The starting design is a nanobody modelled against a DcrB-related protein from Pectobacteriaceae.

Target sequence: MSGYIDRQLDLMTQHFKGWKTQAREAIWLGNNILEGESLQASYIRDGQRIWQQQAVFALDSVQILVFTLSKTAAPSAADESRFNALLGSFTFNQ

Starting nanobody: QVQLVESGGGLVQAGGSLRLSCAASGFTISNADMYWYRQAPGKEREWVAAIIVFLGSIEYADSVKGRFTISRDNAKNTVYLQMNSLKPEDTAVYYCYVVSGREYWGQGTQVTVSA

Here is the predicted structure of the unmutated complex.
């Protein structure tokens, strides 16, 4: 899990201007279905700072699941609550 | 086992078009970060385009913006690079690269753009 994020951060630093990682924490998908990591970051795209909230979970040794929310402003506490609510509502079905 | 197989390369005149394909097996591309890189003789490998699930975006190197388009077909588990308005400096071996639980490279496909 952390290996995927480390590799992605390396690529982001190499290819995108102004990459900054603000936070990185352990989180759970759904009602304790999968443990993963969340990330807050930002980078400059076409002269504008784009802010990211991300959550990453391993489905197996090859497959991952990523949730991403992008904004042109730093995430607020309400943004974090909405993102966490989205993750908490996840279920595997059908 | 994970495999990436590029195809669609060839010889084309400047101003022409080619579409490259990267067929994936052993995993599902819908949630993978898919990159195209290229390497010209005597030069370092350089990034060209990507569908980056980690960012929720499609991104291009400045040198190809407006000319190249990356896309995917989840049903065929295949990523494409549509290359338009080709220039001699686009001549290179083009590689598909995937980051998921691990990183994987394809074998490459040669693109040659004649003046």
């Amino acid at each position: 899990m952390s290996g995927y994020i480390d590799r992605q951060l390396d690529l982001m630093t190499q290819h995108f201007k102004g990459w900054k990682t603000q936070a990185r924490e352990a989180i759970w998908l759904g009602n304790n279905i999968l443990e993963g990591e969340s990330l807050q970051a930002s980078y400059i795209r076409d002269g504008q700072r784009i802010w990211q909230q991300q959550a990453v979970f391993a489905l197996d040794s090859v497959q991952i699941l990523v949730f991403t929310l992008s904004k042109t402003a730093a995430p607020s506490a309400a943004d974090e609550s909405r993102f966490n609510a989205l993750l908490g509502s996840f279920t595997f079905n059908q | 086992q994970v495999q990436l197989v590029e195809s669609g390369g060839g010889l084309v005149q400047a101003g022409g078009s080619l579409r490259l394909s990267c067929a994936a097996s052993g995993f599902t591309i819908s949630n993978a970060d898919m990159y195209w890189y290229r390497q010209a003789p005597g030069k370092e490998r350089e990034w060209v385009a990507a569908i980056i699930v980690f960012l929720g975006s499609i991104e291009y190197a400045d040198s190809v913006k407006g000319r190249f388009t990356i896309s995917r077909d989840n049903a065929k588990n295949t990523v494409y690079l549509q290359m338009n308005s080709l220039k001699p400096e686009d001549t290179a071996v083009y590689y598909c690269y995937v980051v998921s639980g691990r990183e994987y490279w394809g074998q490459g496909t040669q693109v040659t753009v004649s003046a």

Numbering runs sequentially along each chain, without an antibody scheme. All structures and outcomes here are computed, and none has been tested experimentally.

The nanobody's CDR2 sits between a target helix and the neighbouring strands, with Phe54 and Leu55 among the target's Met12, Trp19 and surrounding residues. From CDR1, Asp33 and Tyr35 hydrogen-bond to target Gln8. CDR3 meets the target backbone at Val62, and its Glu103 forms a salt bridge with target Arg7. Each round makes replacements in the nanobody that is best so far, called the template, and is compared with it.

## Round 1: positions 57 and 97

The replacements are p.Ser57Met, where the serine grazes target Tyr43 and Arg45, and p.Tyr97Ser, where the ring rests on target Leu11. The variant is expected to be a much weaker binder, so the template stays. It cannot be placed reliably. Losing aromatic cover over the helix could matter, as could fitting in a long methionine.

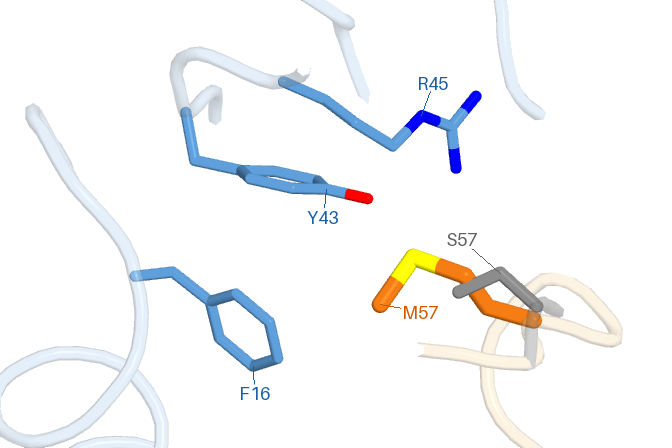
p.Ser57Met laid onto the earlier pose near target Phe16, Tyr43 and Arg45, with the old side chain gray, the new one orange and target residues blue. The close-ups each come from a single predicted structure, whose polar contacts are dashed; some don't hold up in repeat predictions, and the text doesn't count them.

## Round 2: positions 100 and 101

In CDR3, p.Ser100Thr and p.Gly101Ala alter residues that both hydrogen-bond to the backbone of target Val62. The predicted effect is positive, and this becomes the template. Both bonds survive, Ala101 adds packing against Val62, and nanobody Thr28 gains a hydrogen bond to target Gln63. The added methyl groups may improve the fit or steady the loop.

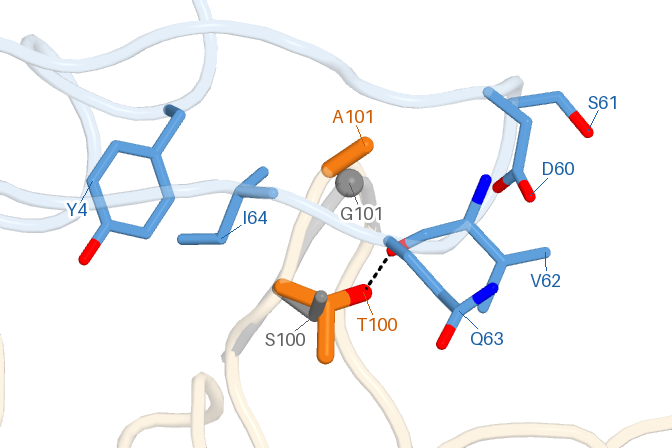
p.Gly101Ala and p.Ser100Thr beside target Ser61, Val62 and Gln63.

## Round 3: positions 26 and 53

Here p.Gly26Val changes a residue that brushes target Val62, while p.Val53Ala shortens one that touches target Val66 and bonds through its backbone to Thr68. Predicted binding is about the same, and the template stays. Val26 finds no lasting partner. Ala53 loses Val66 but keeps the backbone bond, which may matter more than the side chain.

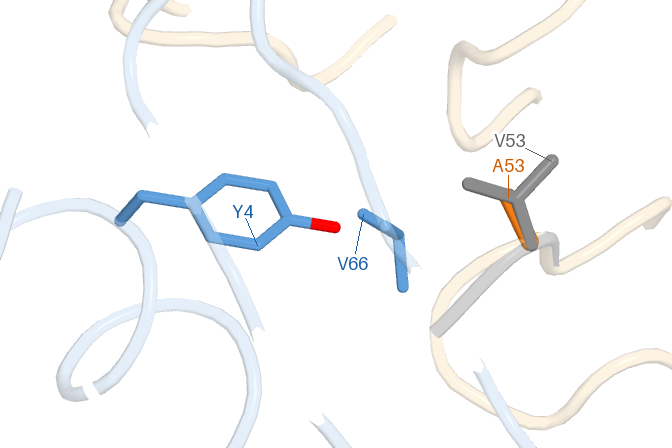
p.Val53Ala with target Tyr4 and Val66.

## Round 4: positions 54, 99 and 103

p.Phe54Leu removes a ring surrounded by target Tyr4, Gln8, Met12, Trp19, Leu39, Gln54 and Val56. It comes with p.Val99Gln, against target Tyr4, and p.Glu103Gln, at the salt bridge to Arg7. The modelled interaction gets far weaker, with no dependable pose, and the set is dropped. Leucine may underfill the pocket, though a polar residue at 99 and the lost charge could contribute.

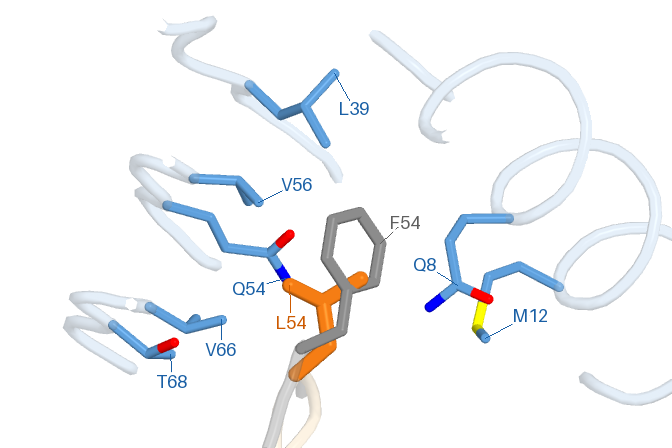
p.Phe54Leu among target Gln8, Met12, Leu39, Gln54 and Val56.

## Round 5: positions 54 and 55

p.Phe54Leu, in that pocket, is paired with p.Leu55Gly, which removes a side chain lying against target Met12, Phe16, Trp19 and Tyr43. This is expected to hurt badly, and the template stands. No convincing complex emerges, plausibly because shrinking both neighbours strips much of the hydrophobic core from the interface.

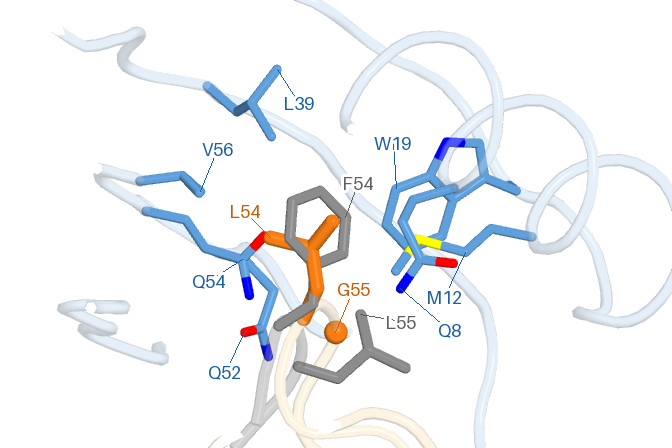
p.Phe54Leu and p.Leu55Gly near target Met12, Trp19, Leu39 and Gln54.

## Round 6: positions 57, 101 and 104

p.Ser57Tyr puts a ring at the edge of target Tyr43 and Arg45, p.Ala101Pro alters the backbone partner of target Val62, and p.Tyr104Phe changes a residue that just reaches Val62. The result is a far poorer predicted binder and is discarded. Its position on the target is uncertain. Proline has no amide hydrogen and restricts the backbone, so it may disrupt the pairing, while Tyr57 may be too bulky.

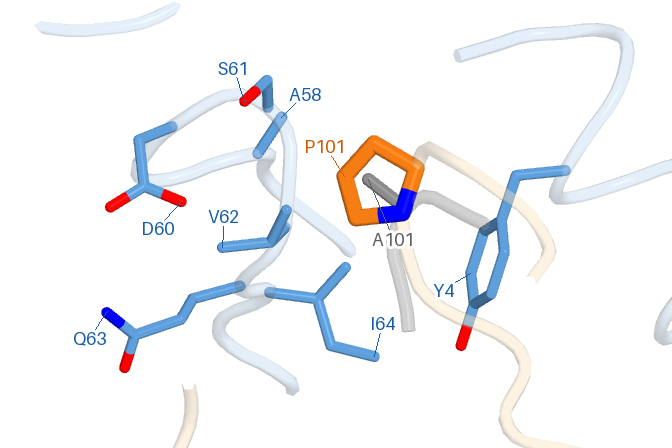
p.Ala101Pro beside the target segment from Asp60 to Ile64.

## Round 7: positions 27 and 35

In CDR1, p.Phe27Leu changes a contact with target Val62, and p.Tyr35Phe removes the hydroxyl from a residue that bonds to target Gln8 and touches Leu11. The variant is expected to be a weaker binder and is not kept. Both new residues retain the packing, but the Gln8 bond disappears. That loss is a likely cause, although the smaller Leu27 may share the blame.

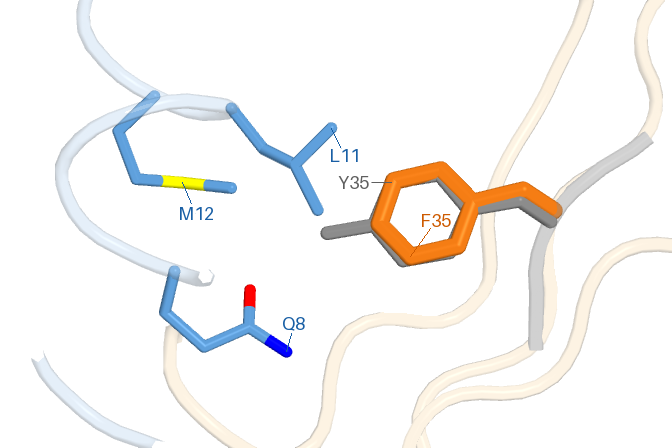
p.Tyr35Phe facing target Gln8, Leu11 and Met12.

## Round 8: positions 54 and 57

This round combines p.Phe54Leu, in the pocket by target Met12 and Trp19, with p.Ser57Tyr, on the fringe of target Tyr43 and Arg45. The predicted effect is strongly negative, leaving the template unchanged. No trustworthy pose is found. Each replacement has appeared only in poorly faring combinations, so an underfilled pocket and a crowded rim both remain possible.

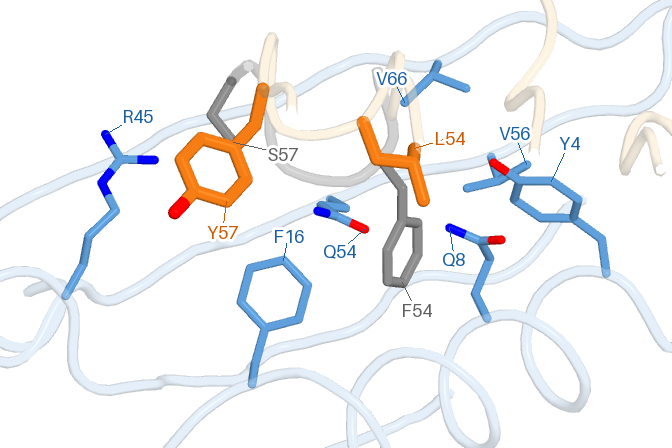
p.Phe54Leu and p.Ser57Tyr with target Gln8, Phe16, Arg45 and Gln54.

## Round 9: positions 35, 55 and 59

p.Tyr35Arg changes the partner of target Gln8 and Leu11, and p.Leu55Trp enlarges the residue against target Met12, Phe16, Trp19 and Tyr43. Alongside them, p.Glu59Phe removes an acid that touches target Phe16, hydrogen-bonds to Tyr43 and pairs with Arg45. The modelled interaction is essentially unchanged, so the template stays.

Arg35 bonds to the backbone of target Arg7, Trp55 extends to target Leu39, Gln52 and Gln54, and Phe59 keeps only Phe16. Wider packing may offset the lost polar contacts, which include nanobody Asp33's bond to target Tyr4.

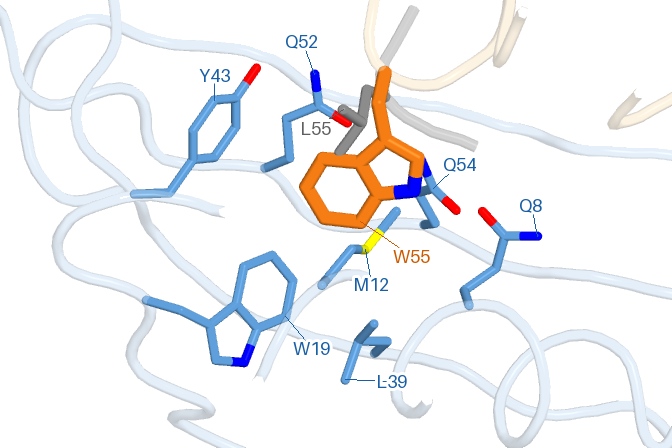
p.Leu55Trp among target Met12, Trp19, Leu39, Tyr43, Gln52 and Gln54.

## Round 10: positions 57, 59 and 99

The replacements are p.Ser57Ile, at the edge of target Tyr43 and Arg45, p.Glu59Trp, which contacts those residues and Phe16, and p.Val99Leu, against target Tyr4. Together they are expected to help, and they form the new template.

Ile57 lies against target Phe16 and Arg45, Trp59 against Phe16, and Leu99 against Tyr4, Arg7 and Gln8. Nanobody Ile58 gains a backbone bond to Arg45, while Tyr37 loses target His15. Better nonpolar coverage seems to outweigh the lost salt bridge, though no single replacement can take the credit.

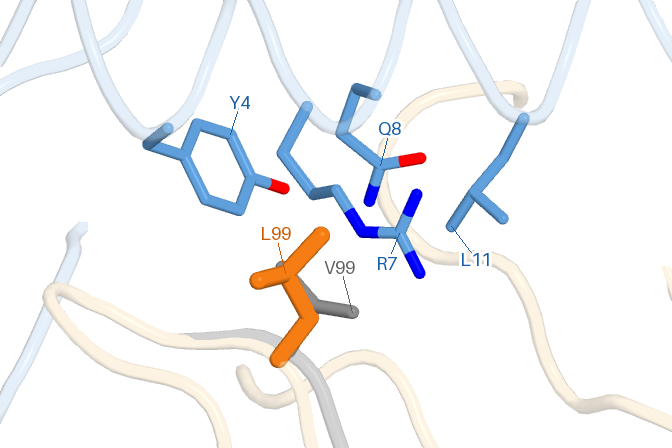
p.Val99Leu next to target Tyr4, Arg7, Gln8 and Leu11.

## Round 11: positions 56 and 103

p.Gly56Tyr adds a ring where glycine skims target Thr68, and p.Glu103Trp replaces the salt-bridge partner of target Arg7. The modelled interaction gets weaker, and neither is kept. The rings contact Thr68 and Arg7 respectively, but the salt bridge goes, and nanobody Trp47 and Phe54 lose target Met12. The added bulk may shift CDR2, or Arg7 may need a polar partner.

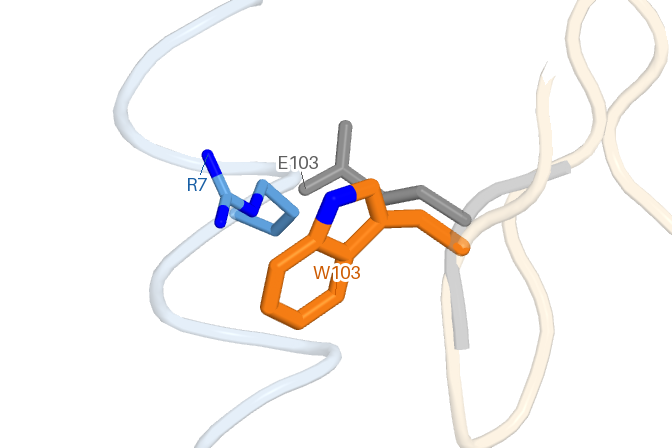
p.Glu103Trp beside target Arg7.

## Round 12: positions 35 and 99

p.Tyr35Arg changes the hydrogen-bond partner of target Gln8, while p.Leu99Tyr enlarges the residue against target Tyr4, Arg7 and Gln8. This is a much poorer predicted binder, without a credible pose, and the template holds. Arg35 was accommodated in round 9, so crowding by Tyr99 is the likelier cause, although the surrounding sequence differs.

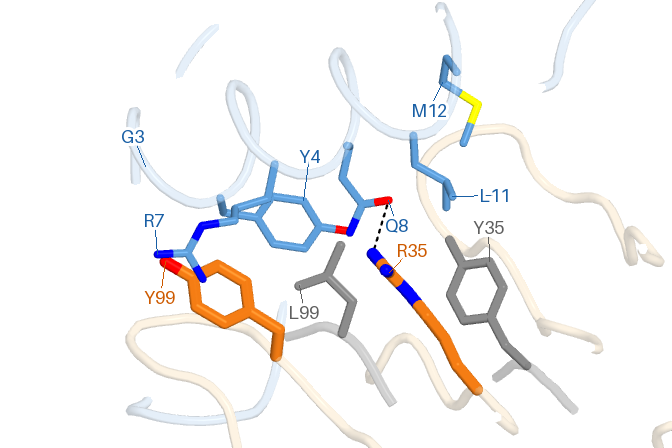
p.Leu99Tyr and p.Tyr35Arg along target Tyr4, Arg7, Gln8 and Leu11.

## Round 13: positions 58 and 103

p.Ile58Val trims a residue whose backbone bonds to target Arg45, and p.Glu103Gln neutralises the partner of target Arg7. The predicted effect is neutral, so the template stays. Val58 keeps the backbone bond, and Gln103 hydrogen-bonds to Arg7. A polar partner apparently suffices there, which points to the other replacements in round 4.

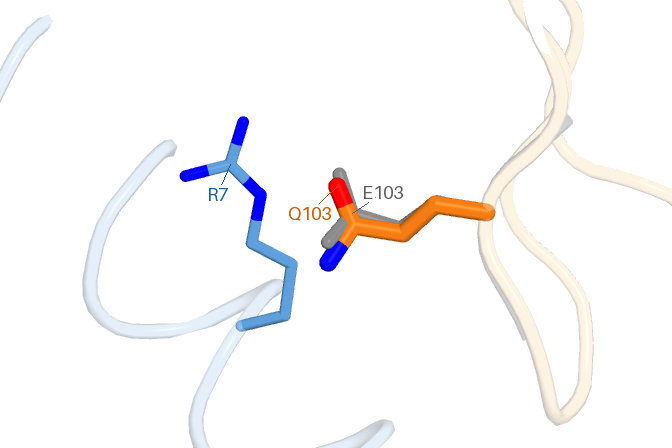
p.Glu103Gln beside target Arg7.

## Round 14: positions 57 and 99

p.Ile57Thr changes the residue against target Phe16 and Arg45, and p.Leu99Val restores valine against target Tyr4, Arg7 and Gln8. The variant is expected to bind about as well, and the template is retained. Thr57 trades packing for a hydrogen bond to Arg45, while Val99 keeps Tyr4 and Arg7. Both sites seem to accept either compact, branched option.

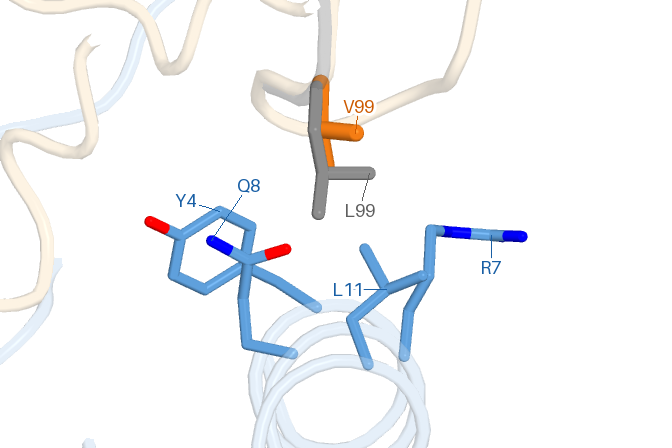
p.Leu99Val with target Tyr4, Arg7, Gln8 and Leu11.

## Round 15: positions 54, 55 and 97

p.Phe54Leu and p.Leu55Ile reshape the pair against target Met12 and Trp19, while p.Tyr97Thr removes a ring that now only skims target Arg7 and Leu11. The combination is expected to hurt severely and is dropped. Its placement is unreliable. Every variant carrying Leu54 has fared this way, suggesting that the pocket needs the ring, though that replacement never appears alone.

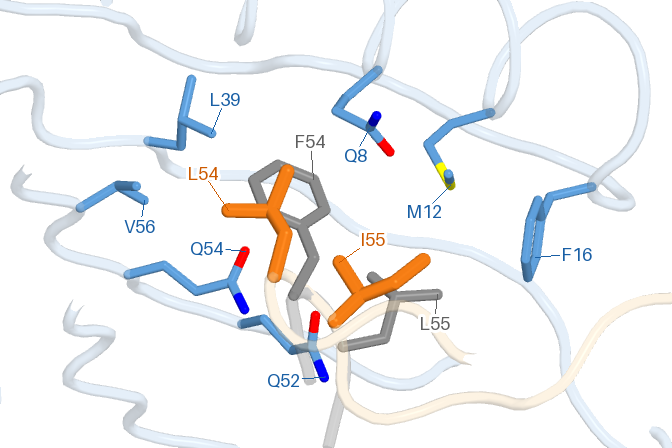
p.Phe54Leu and p.Leu55Ile near target Met12, Phe16, Leu39 and Gln54.

## Round 16: positions 31 and 104

p.Asn31Gly removes a side chain that lightly touches target Ile64 and Leu65, and p.Tyr104Ile changes one that grazes target Val62. The variant is expected to be a stronger binder and becomes the template. Gly31 makes no stable contact and Ile104 remains marginal, so the contacts do not explain the gain.

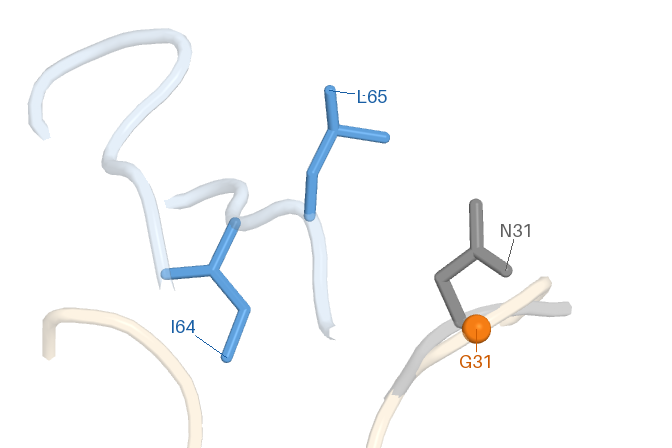
p.Asn31Gly near target Ile64 and Leu65.

## Round 17: positions 59, 101 and 102

p.Trp59Glu restores the acid beside target Phe16, p.Ala101Leu enlarges the partner of target Val62, and p.Arg102Gly removes a side chain brushing target Ser61 and Val62. The modelled interaction gets much weaker, and the template stays.

Glu59 regains its salt bridge to target Arg45, and Leu101 keeps its backbone bond while reaching target Met1, Ala58, Ser61 and Ile64. However, nanobody Tyr35 loses target Gln8, and Trp47 loses target Leu11 and Phe16. Leu101 may push the nanobody out of position, though losing Trp59 or loosening the loop with glycine could also matter.

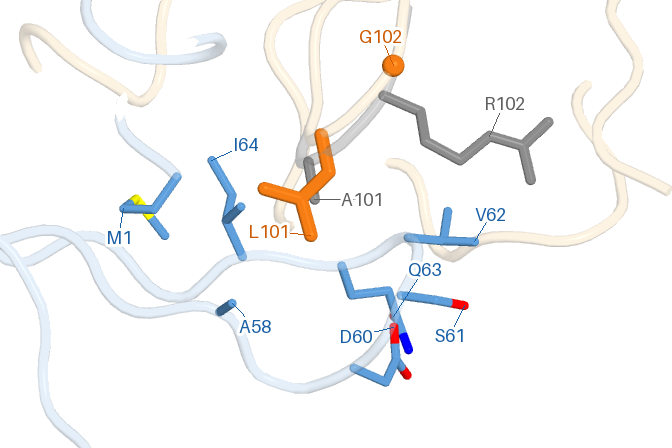
p.Ala101Leu and p.Arg102Gly near target Met1, Ala58, Ser61, Val62 and Ile64.

## Round 18: positions 30 and 58

p.Ser30Ile alters a residue with no regular target partner, and p.Ile58Phe one whose backbone bonds to target Arg45. Predicted binding hardly changes, so neither is carried forward. Ile30 just reaches target Gln63, and Phe58 keeps the backbone bond, which probably depends little on the side chain.

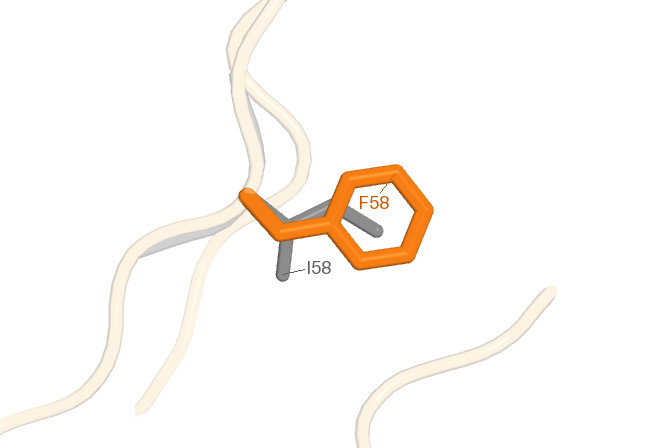
p.Ile58Phe, with no target residue close enough to be drawn.

## The resulting design

The best design overall comes from round 16 and carries p.Asn31Gly, p.Ser57Ile, p.Glu59Trp, p.Val99Leu, p.Ser100Thr, p.Gly101Ala and p.Tyr104Ile. It is a far better predicted binder than the start, although its modelled interface is only moderately certain.

Final nanobody: QVQLVESGGGLVQAGGSLRLSCAASGFTISGADMYWYRQAPGKEREWVAAIIVFLGIIWYADSVKGRFTISRDNAKNTVYLQMNSLKPEDTAVYYCYVLTAREIWGQGTQVTVSA

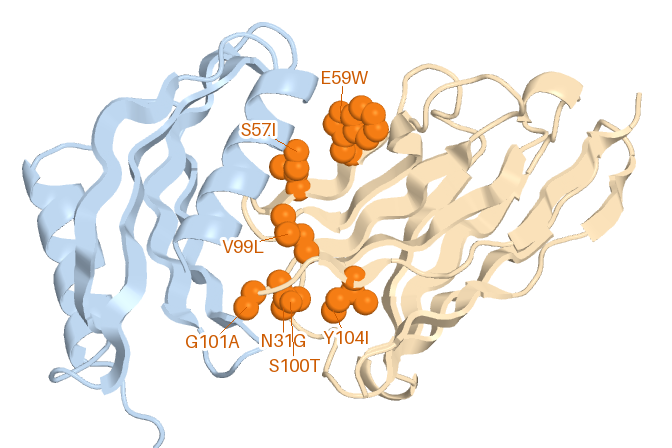
The whole final complex, with the target pale blue, the nanobody pale orange and side chains that differ from the start as orange spheres.

The predictions favor a hydrophobic core in CDR2, with phenylalanine at nanobody position 54 and leucine or possibly tryptophan at 55, covering target Met12, Trp19 and their neighbours. Around target Phe16 and Arg45, they favor isoleucine or threonine at 57 and tryptophan at 59. Along the helix, they favor Tyr35 bonding to target Gln8, valine or leucine at 99, and glutamate or glutamine at 103 facing target Arg7. At target Val62, they favor backbone pairing through Thr100 and a small Ala101.

The predictions argue against shrinking 54 or 55, putting tyrosine at 56, 57 or 99, and using proline or leucine at 101. These cautions all come from combined replacements, so they apply most firmly to the combinations tried.